Interviewer: How does a small helical protein cover a surface where greasy side chains lie among arginines and lysines? That is the problem this site on the bacterial toxin RelG poses.

The target is: MNYQILWHKDAVQDLKKIDRKIALSIISKVEKYLARDPIKLSMPLKGNFKGFFRYRIGKFRVIYTIQENHLLILVLKVGKRDEVYDE

The starting minibinder is: SKAKAKALGVSDEDLEDRELVSPVAPRIRAIIAKAKSPEEMDRLAQRGNPDAQGEIRYMLRIANGEIQ

The two are predicted to dock like this:
């Protein structure tokens, strides 16, 4: 079962700040692997964060939300661990 | 509790990330709350705006060797 990936403009802007070779690798992994199994690849979370999902690629994190009934993923943020969670 | 997390198949790095994500930014929560339908997800992704999704498709074609 293959999800369609949608990218929020903020996530695209995040990718532009990342080294191009690394950004292309992140995009490829999201489109190829995350789209196939977004639930399994996410971090197991405590219950109060409904709809929040995270995919780890080395030092980088991809933050996304899912509509399972329509097989849609919306990518919200991309960055290093300290960048995606920090204030 | 590393031992408990290991028994559940949760890595140490994932546990640290859980602690960091507890204060998730209000912007991300607001977007998730709005992303209830395909139409709302398209609006949030600005699908009618060719710069966001078009830029990703272009980069993906480069990554897949389809263009230079």
């Amino acid at each position: 079962m293959n999800y369609q990936i949608l990218w929020h403009k903020d996530a695209v802007q995040d990718l532009k700040k990342i080294d191009r070779k690394i950004a292309l690798s992140i995009i490829s992994k999201v489109e190829k692997y995350l789209a196939r199994d977004p639930i399994k690849l996410s971090m197991p979370l405590k219950g109060n964060f409904k709809g929040f999902f995270r995919y780890r690629i080395g030092k980088f994190r991809v933050i996304y939300t899912i509509q399972e009934n329509h097989l849609l993923i919306l990518v919200l943020k991309v960055g290093k661990r300290d960048e995606v969670y920090d204030e | 509790s590393k031992a408990k997390a290991k028994a559940l198949g949760v890595s140490d790095e994932d546990l640290e990330d859980r602690e960091l994500v507890s204060p998730v930014a209000p912007r991300i929560r607001a977007i998730i709350a709005k992303a209830k339908s395909p139409e709302e997800m398209d609006r949030l992704a600005q699908r009618g705006n060719p710069d966001a999704q078009g830029e990703i498709r272009y980069m993906l074609r480069i990554a897949n060797g389809e263009i230079q």

Designer: It has to bury hydrophobic surface while leaving charges with partners or water. Every structure and binding outcome here is a computed prediction, not an assay result.

Interviewer: Does the binder replacement V24L outperform the start?

Designer: No, it is predicted to underperform. V24, in helix 2, rests against target F49 and F52. Leucine is larger, but this design has no reliable pose to show what goes amiss. The start remains the working design.

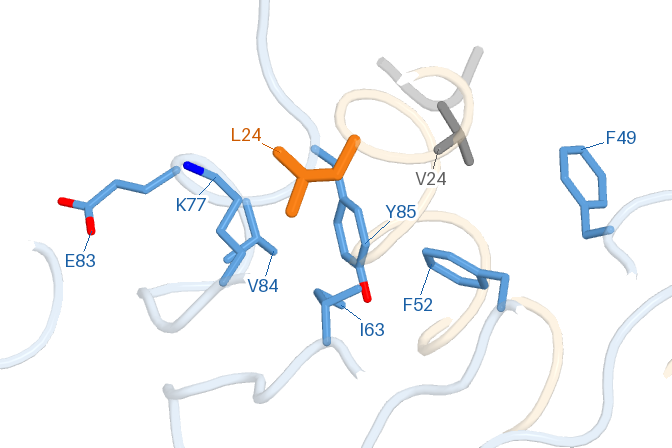
V24L laid onto the earlier pose near target F49 and F52, with the old side chain gray, the new one orange and target residues blue. Here and below, any dashes link polar atoms that lie close in one sampled model; some don't hold up in repeat predictions, and the text doesn't count them.

Interviewer: Should R29W with R47M be avoided?

Designer: Yes, predicted binding drops. Binder R29 lies against target F49, and the loop residue R47 hydrogen-bonds to target Q4. Both replacements trade charge for hydrophobic surface, but the new pose is uncertain and neither can be singled out.

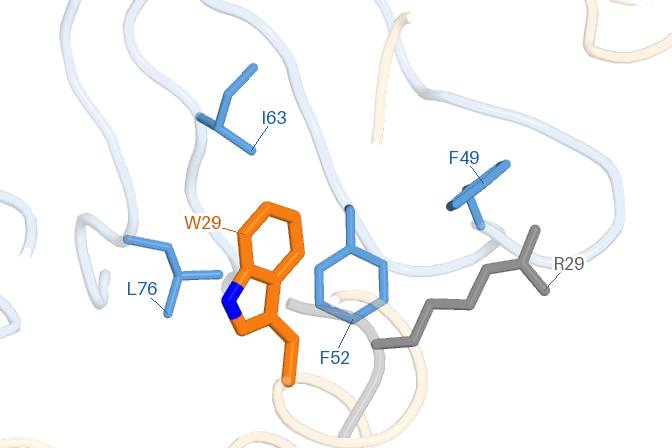
R29W beside target F49 and F52.

Interviewer: Would L20Q with L60V hurt the binder's grip?

Designer: Yes, it is expected to weaken binding. L20 touches target R81 and Y85, while L60, in helix 4, meets target I27 and E31. A polar glutamine and a shorter valine may cover these less well, though no dependable pose confirms it.

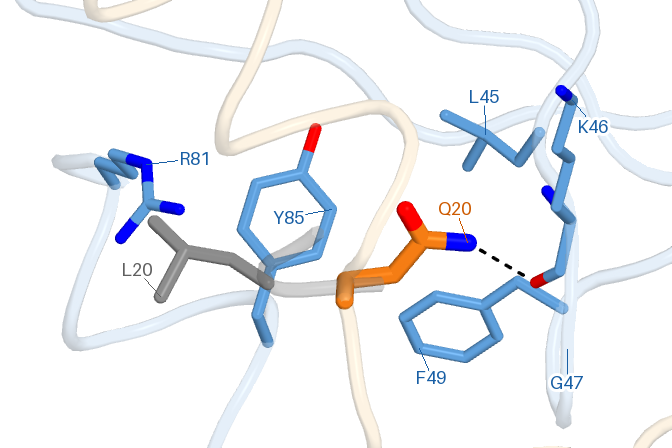
L20Q near target R81 and Y85.

Interviewer: Is R47K predicted to be an improvement?

Designer: Yes, and it enters the working design. Lysine keeps the positive charge but gives up the hydrogen bond to target Q4 and finds no steady partner. Elsewhere, binder L20, V24 and R29 gain contacts with target G79, K77 and F52, respectively, so the benefit may be indirect.

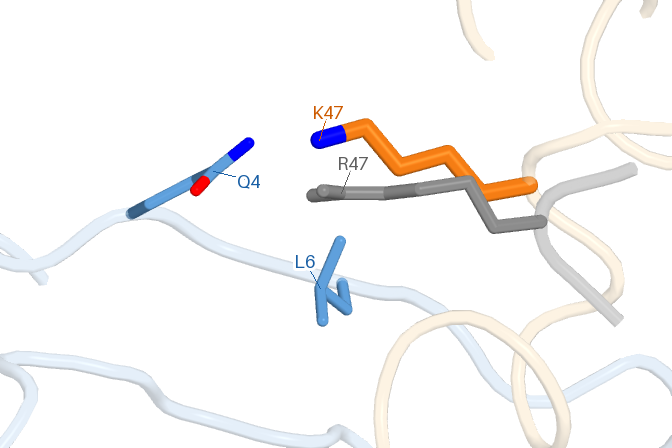
R47K with target Q4 and L6.

Interviewer: Weaker or stronger with E13D and K47Q?

Designer: Far weaker, by prediction, with no trustworthy pose. E13, in helix 2, forms a salt bridge with target R56, which the shorter aspartate may not reach. K47 has no stable contact, but replacing it could matter too.

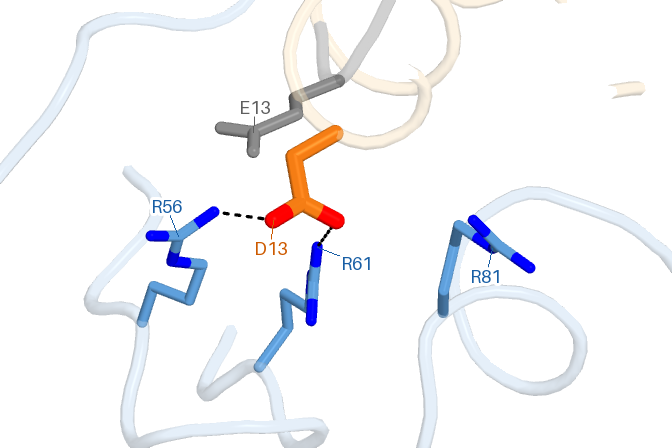
E13D near target R56, R61 and R81.

Interviewer: Tell me if I28T with L60P compromises binding.

Designer: Yes, predicted binding suffers badly. I28 sits on target F52 and L76, and L60 on target I27 and E31. Threonine brings a hydroxyl to a greasy patch, and proline may distort helix 4 here. With the pose unresolved, both explanations are inferences.

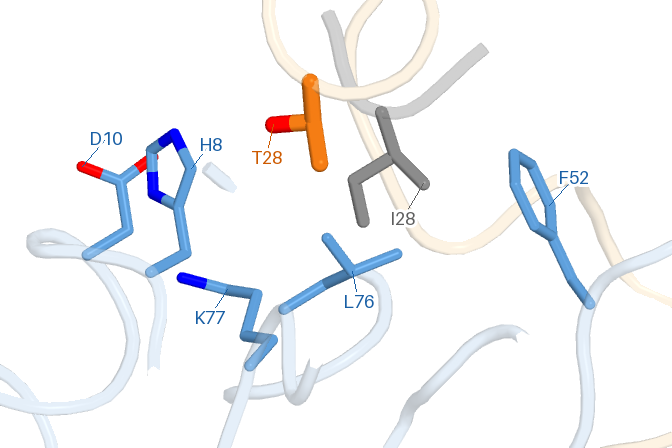
I28T beside target F52 and L76.

Interviewer: Is it correct that K36L with Q68W outperforms the working design?

Designer: No, it is predicted to do much worse. The backbone of binder K36 hydrogen-bonds to target Q67, while Q68, at the binder's tail, has no lasting partner. Leucine could make the same backbone bond, and the new placement is uncertain, so the contacts leave this unexplained.

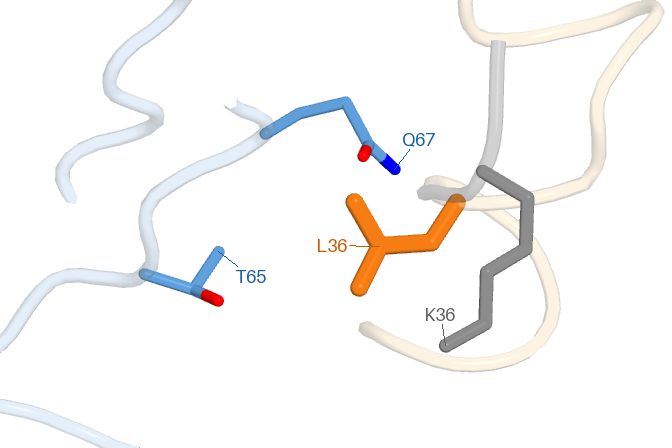
K36L with target T65 and Q67.

Interviewer: Is I62Y one to avoid?

Designer: Yes, computed binding falls. Isoleucine in helix 4 touches target L24, whereas tyrosine lies against target R20. Binder I31 also loses target H8 and L76, and binder E16 approaches the like-charged target D82. The larger ring may shift the whole fit.

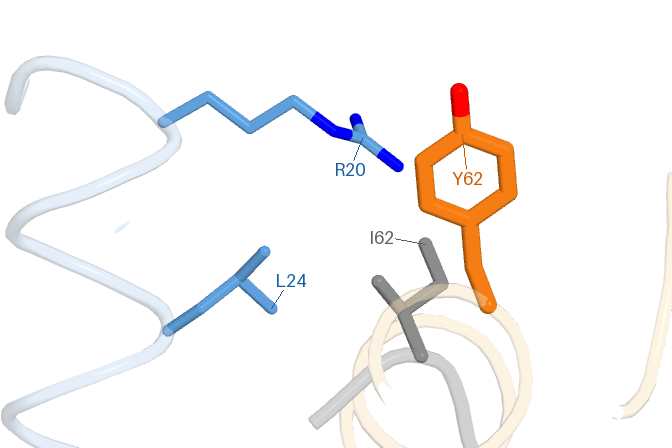
I62Y near target R20 and L24.

Interviewer: Would A45K loosen the grip?

Designer: Yes, greatly, according to the prediction. A45, in helix 3, only grazes target L6, W7, H8 and L74. No convincing pose emerges, but a long, charged side chain may lack room there.

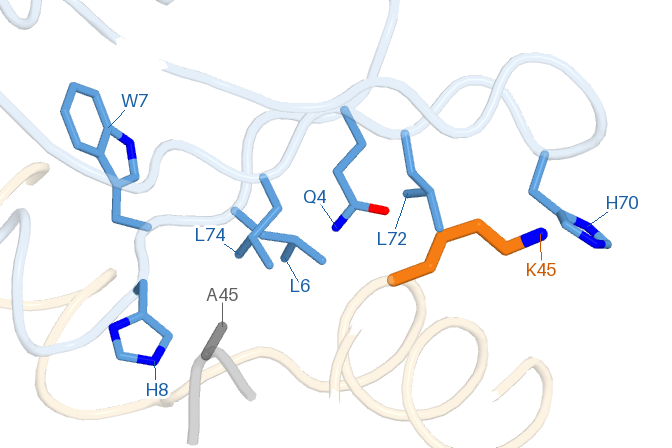
A45K laid onto the earlier pose, near target L6, W7, H8 and L74.

Interviewer: Is D14P with R27K an improvement?

Designer: No, it is a predicted step backward. Binder D14 forms a salt bridge with target R54, and binder R27 with target D10. Proline removes one charge and lysine shortens the other's reach. Either could matter, and the resulting pose is doubtful.

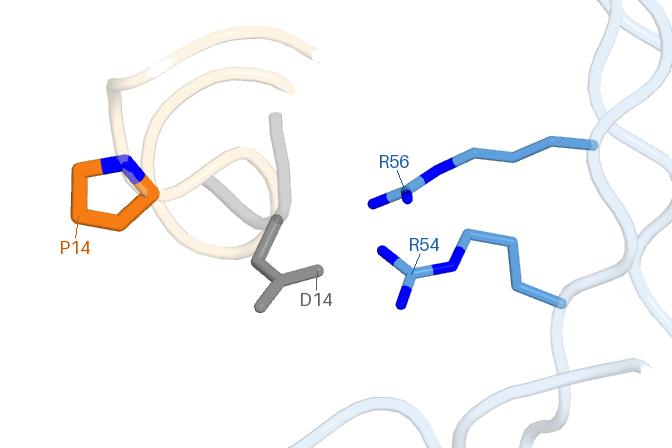
D14P laid onto the earlier pose, beside target R54 and R56.

Interviewer: Weaker or stronger with V24L and Q46N?

Designer: Far stronger in the prediction, and both carry forward. V24 touches target K77, whereas leucine reaches target H8 and L76. Q46 has no steady partner, but the shorter asparagine hydrogen-bonds to the target backbone at W7 and K9 and rests against H8. Binder V21 also gains target L76, although R27 loses its salt bridge.

Since V24L alone ranks below the start, leucine may need the setting provided by N46 or K47, or asparagine may supply the gain. No design separates these possibilities.

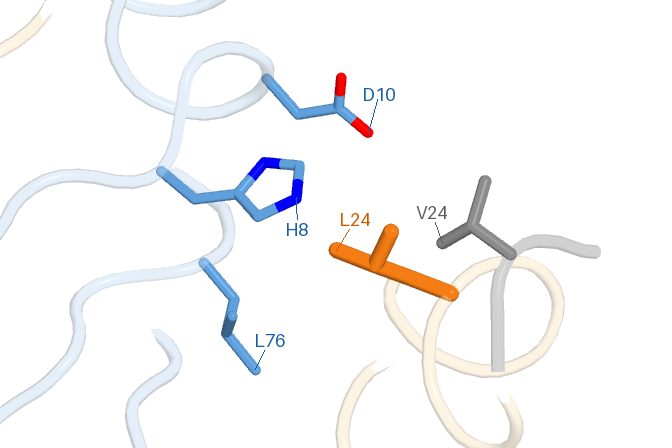
V24L near target H8, D10 and L76, with the old binder laid onto the new pose.

Interviewer: Does D14E with I56P compromise binding?

Designer: No, it strengthens predicted binding, and both join the working design. Position 14 trades its salt bridge with target R54 for contact with target L45 and K46, including a hydrogen bond to the K46 backbone, plausibly through glutamate's extra reach. In helix 4, proline keeps isoleucine's contacts with target W7 and V12 but loses I27. Proline often disrupts helices, yet may be tolerated this near the start of one. Neither replacement earns the credit alone.

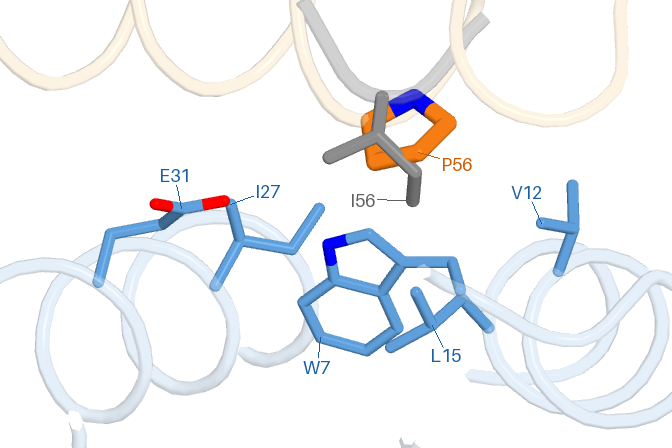
I56P with target W7, V12 and I27.

Interviewer: Does I28A with D42N outperform that design?

Designer: No, it is expected to underperform. Alanine still touches target F52 and L76, but offers less hydrophobic surface than isoleucine. In helix 3, D42 lies against target L6, which asparagine only brushes. Looser packing at either position could be responsible.

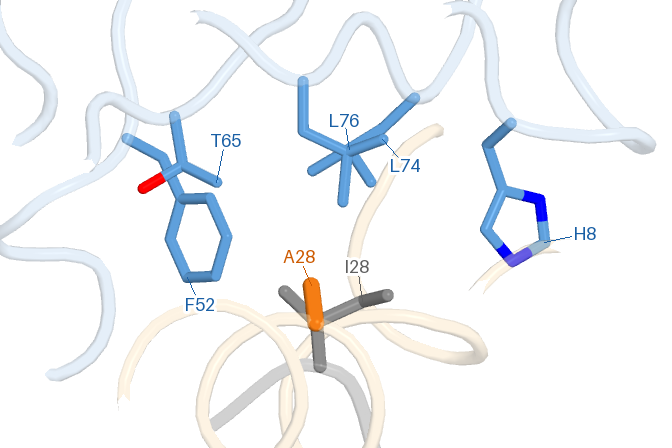
I28A beside target F52 and L76.

Interviewer: Should R18E with D42L be avoided?

Designer: Yes, modelled binding drops sharply. Position 18 stays against target F49 but loses arginine's hydrogen bond to the target K46 backbone, and binder E14 loses its bond there too. Leucine retains the contact with target L6. That makes the charge reversal a suspect, without isolating it.

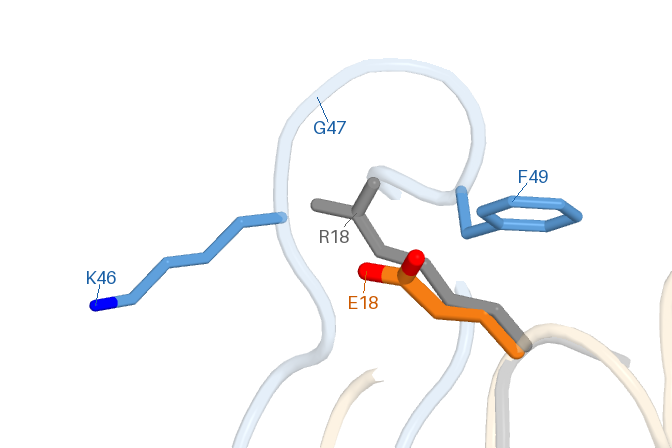
R18E near target K46, G47 and F49.

Interviewer: Would S37Y hurt the binder's hold?

Designer: Yes, it is predicted to weaken it greatly. This loop serine skims target H70, while tyrosine hydrogen-bonds to target T65 and leans on Q67. Binder I32 loses that Q67 contact, and binder R29 and M41 lose target K50 and L6, respectively. The ring seems to make its contacts at the expense of existing ones.

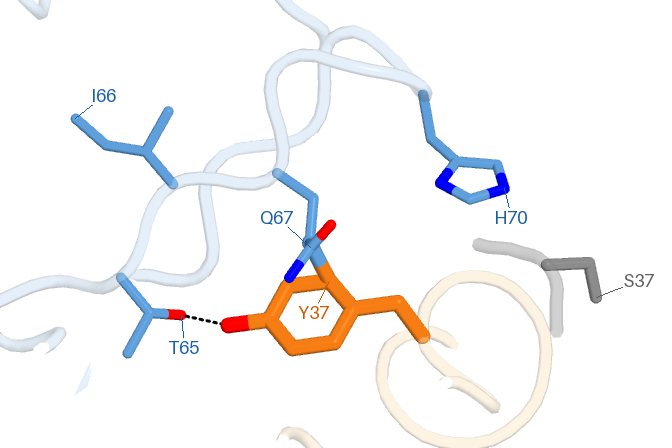
S37Y near target T65, Q67 and H70, with the old binder laid onto the new pose.

Interviewer: Is E13L with R18A predicted to improve matters?

Designer: No, it is a large step backward, without a credible pose. E13 now pairs with target R54 and R81, while R18 engages target F49 and the K46 backbone. Neither new side chain can form salt bridges or hydrogen bonds, which may loosen this end of helix 2.

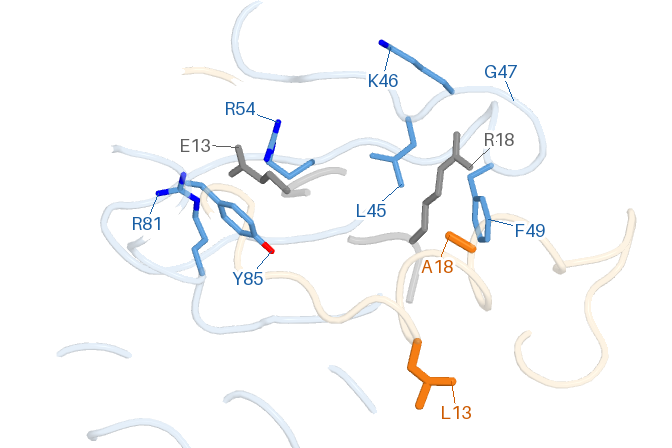
E13L and R18A laid onto the earlier pose, near target K46, F49, R54 and R81.

Interviewer: Weaker or stronger with V21K and I28H?

Designer: Much weaker, as computed. V21 nestles among target F49, F52, I63 and L76, and I28 shares F52 and L76. Burying charged or polar groups there is probably costly, although the new arrangement is uncertain.

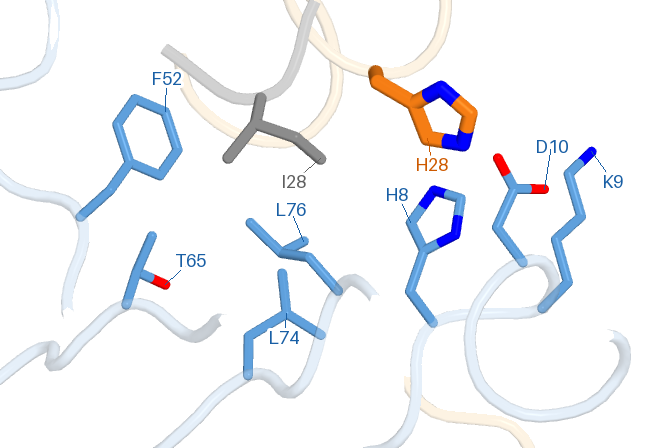
I28H laid onto the earlier pose, beside target F52 and L76.

Interviewer: Tell me if E13Q compromises binding.

Designer: No, predicted binding is about the same, and the working design keeps E13. Glutamine gives up the salt bridges to target R54 and R81 but still touches R81. Binder E14 picks up a bridge to R54, which may compensate.

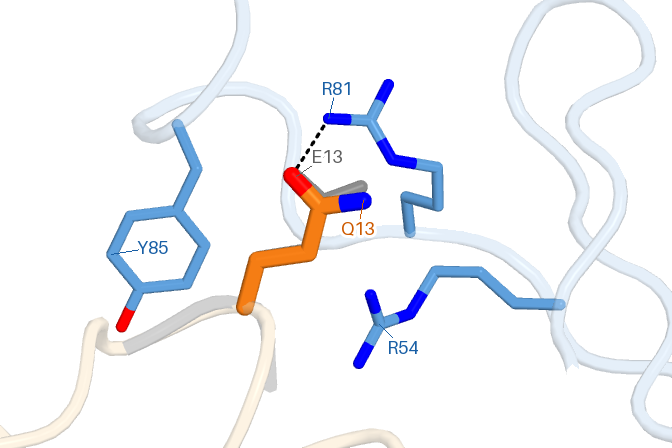
E13Q with target R54, R81 and Y85.

Interviewer: Which design ranks highest overall?

Designer: The one carrying D14E, V24L, Q46N, R47K and I56P. It is predicted to bind far better than the start, with a confidently modelled interface.

Its sequence is: SKAKAKALGVSDEELEDRELVSPLAPRIRAIIAKAKSPEEMDRLANKGNPDAQGEPRYMLRIANGEIQ

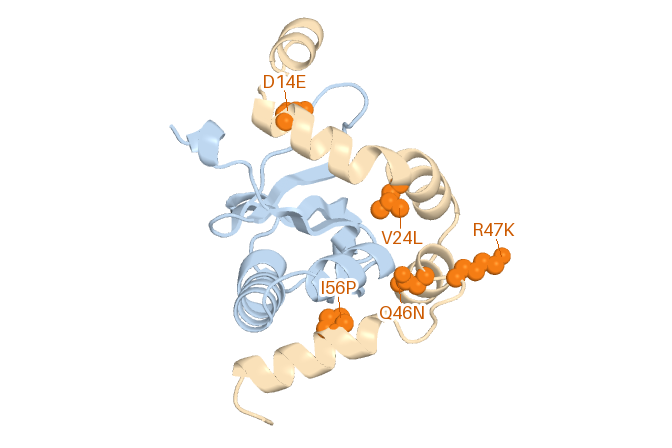
The final complex, with the target pale blue, the binder pale orange and side chains that differ from the start as orange spheres.

Interviewer: What does this target want from a binder?

Designer: The predictions favor a hydrophobic center, with binder V21, L24 and I28 covering the patch around target F52 and L76. Binder M41 extends that cover to target L6 and L74, and binder P56, M59 and L60 to the surface around target W7, V12 and I27.

Around it, they favor polar groups with suitable reach. Binder E13 and D17 face target arginines, though glutamine serves about as well at 13. Binder E14, R18 and N46 hydrogen-bond to the target backbone, and lysine is preferred over arginine at 47.

They disfavor tyrosine at binder positions 37 and 62 and lysine at 45. Paired replacements also argue, less directly, against polar groups at 21 and 28, shrinking 28, or giving up R18 or L60.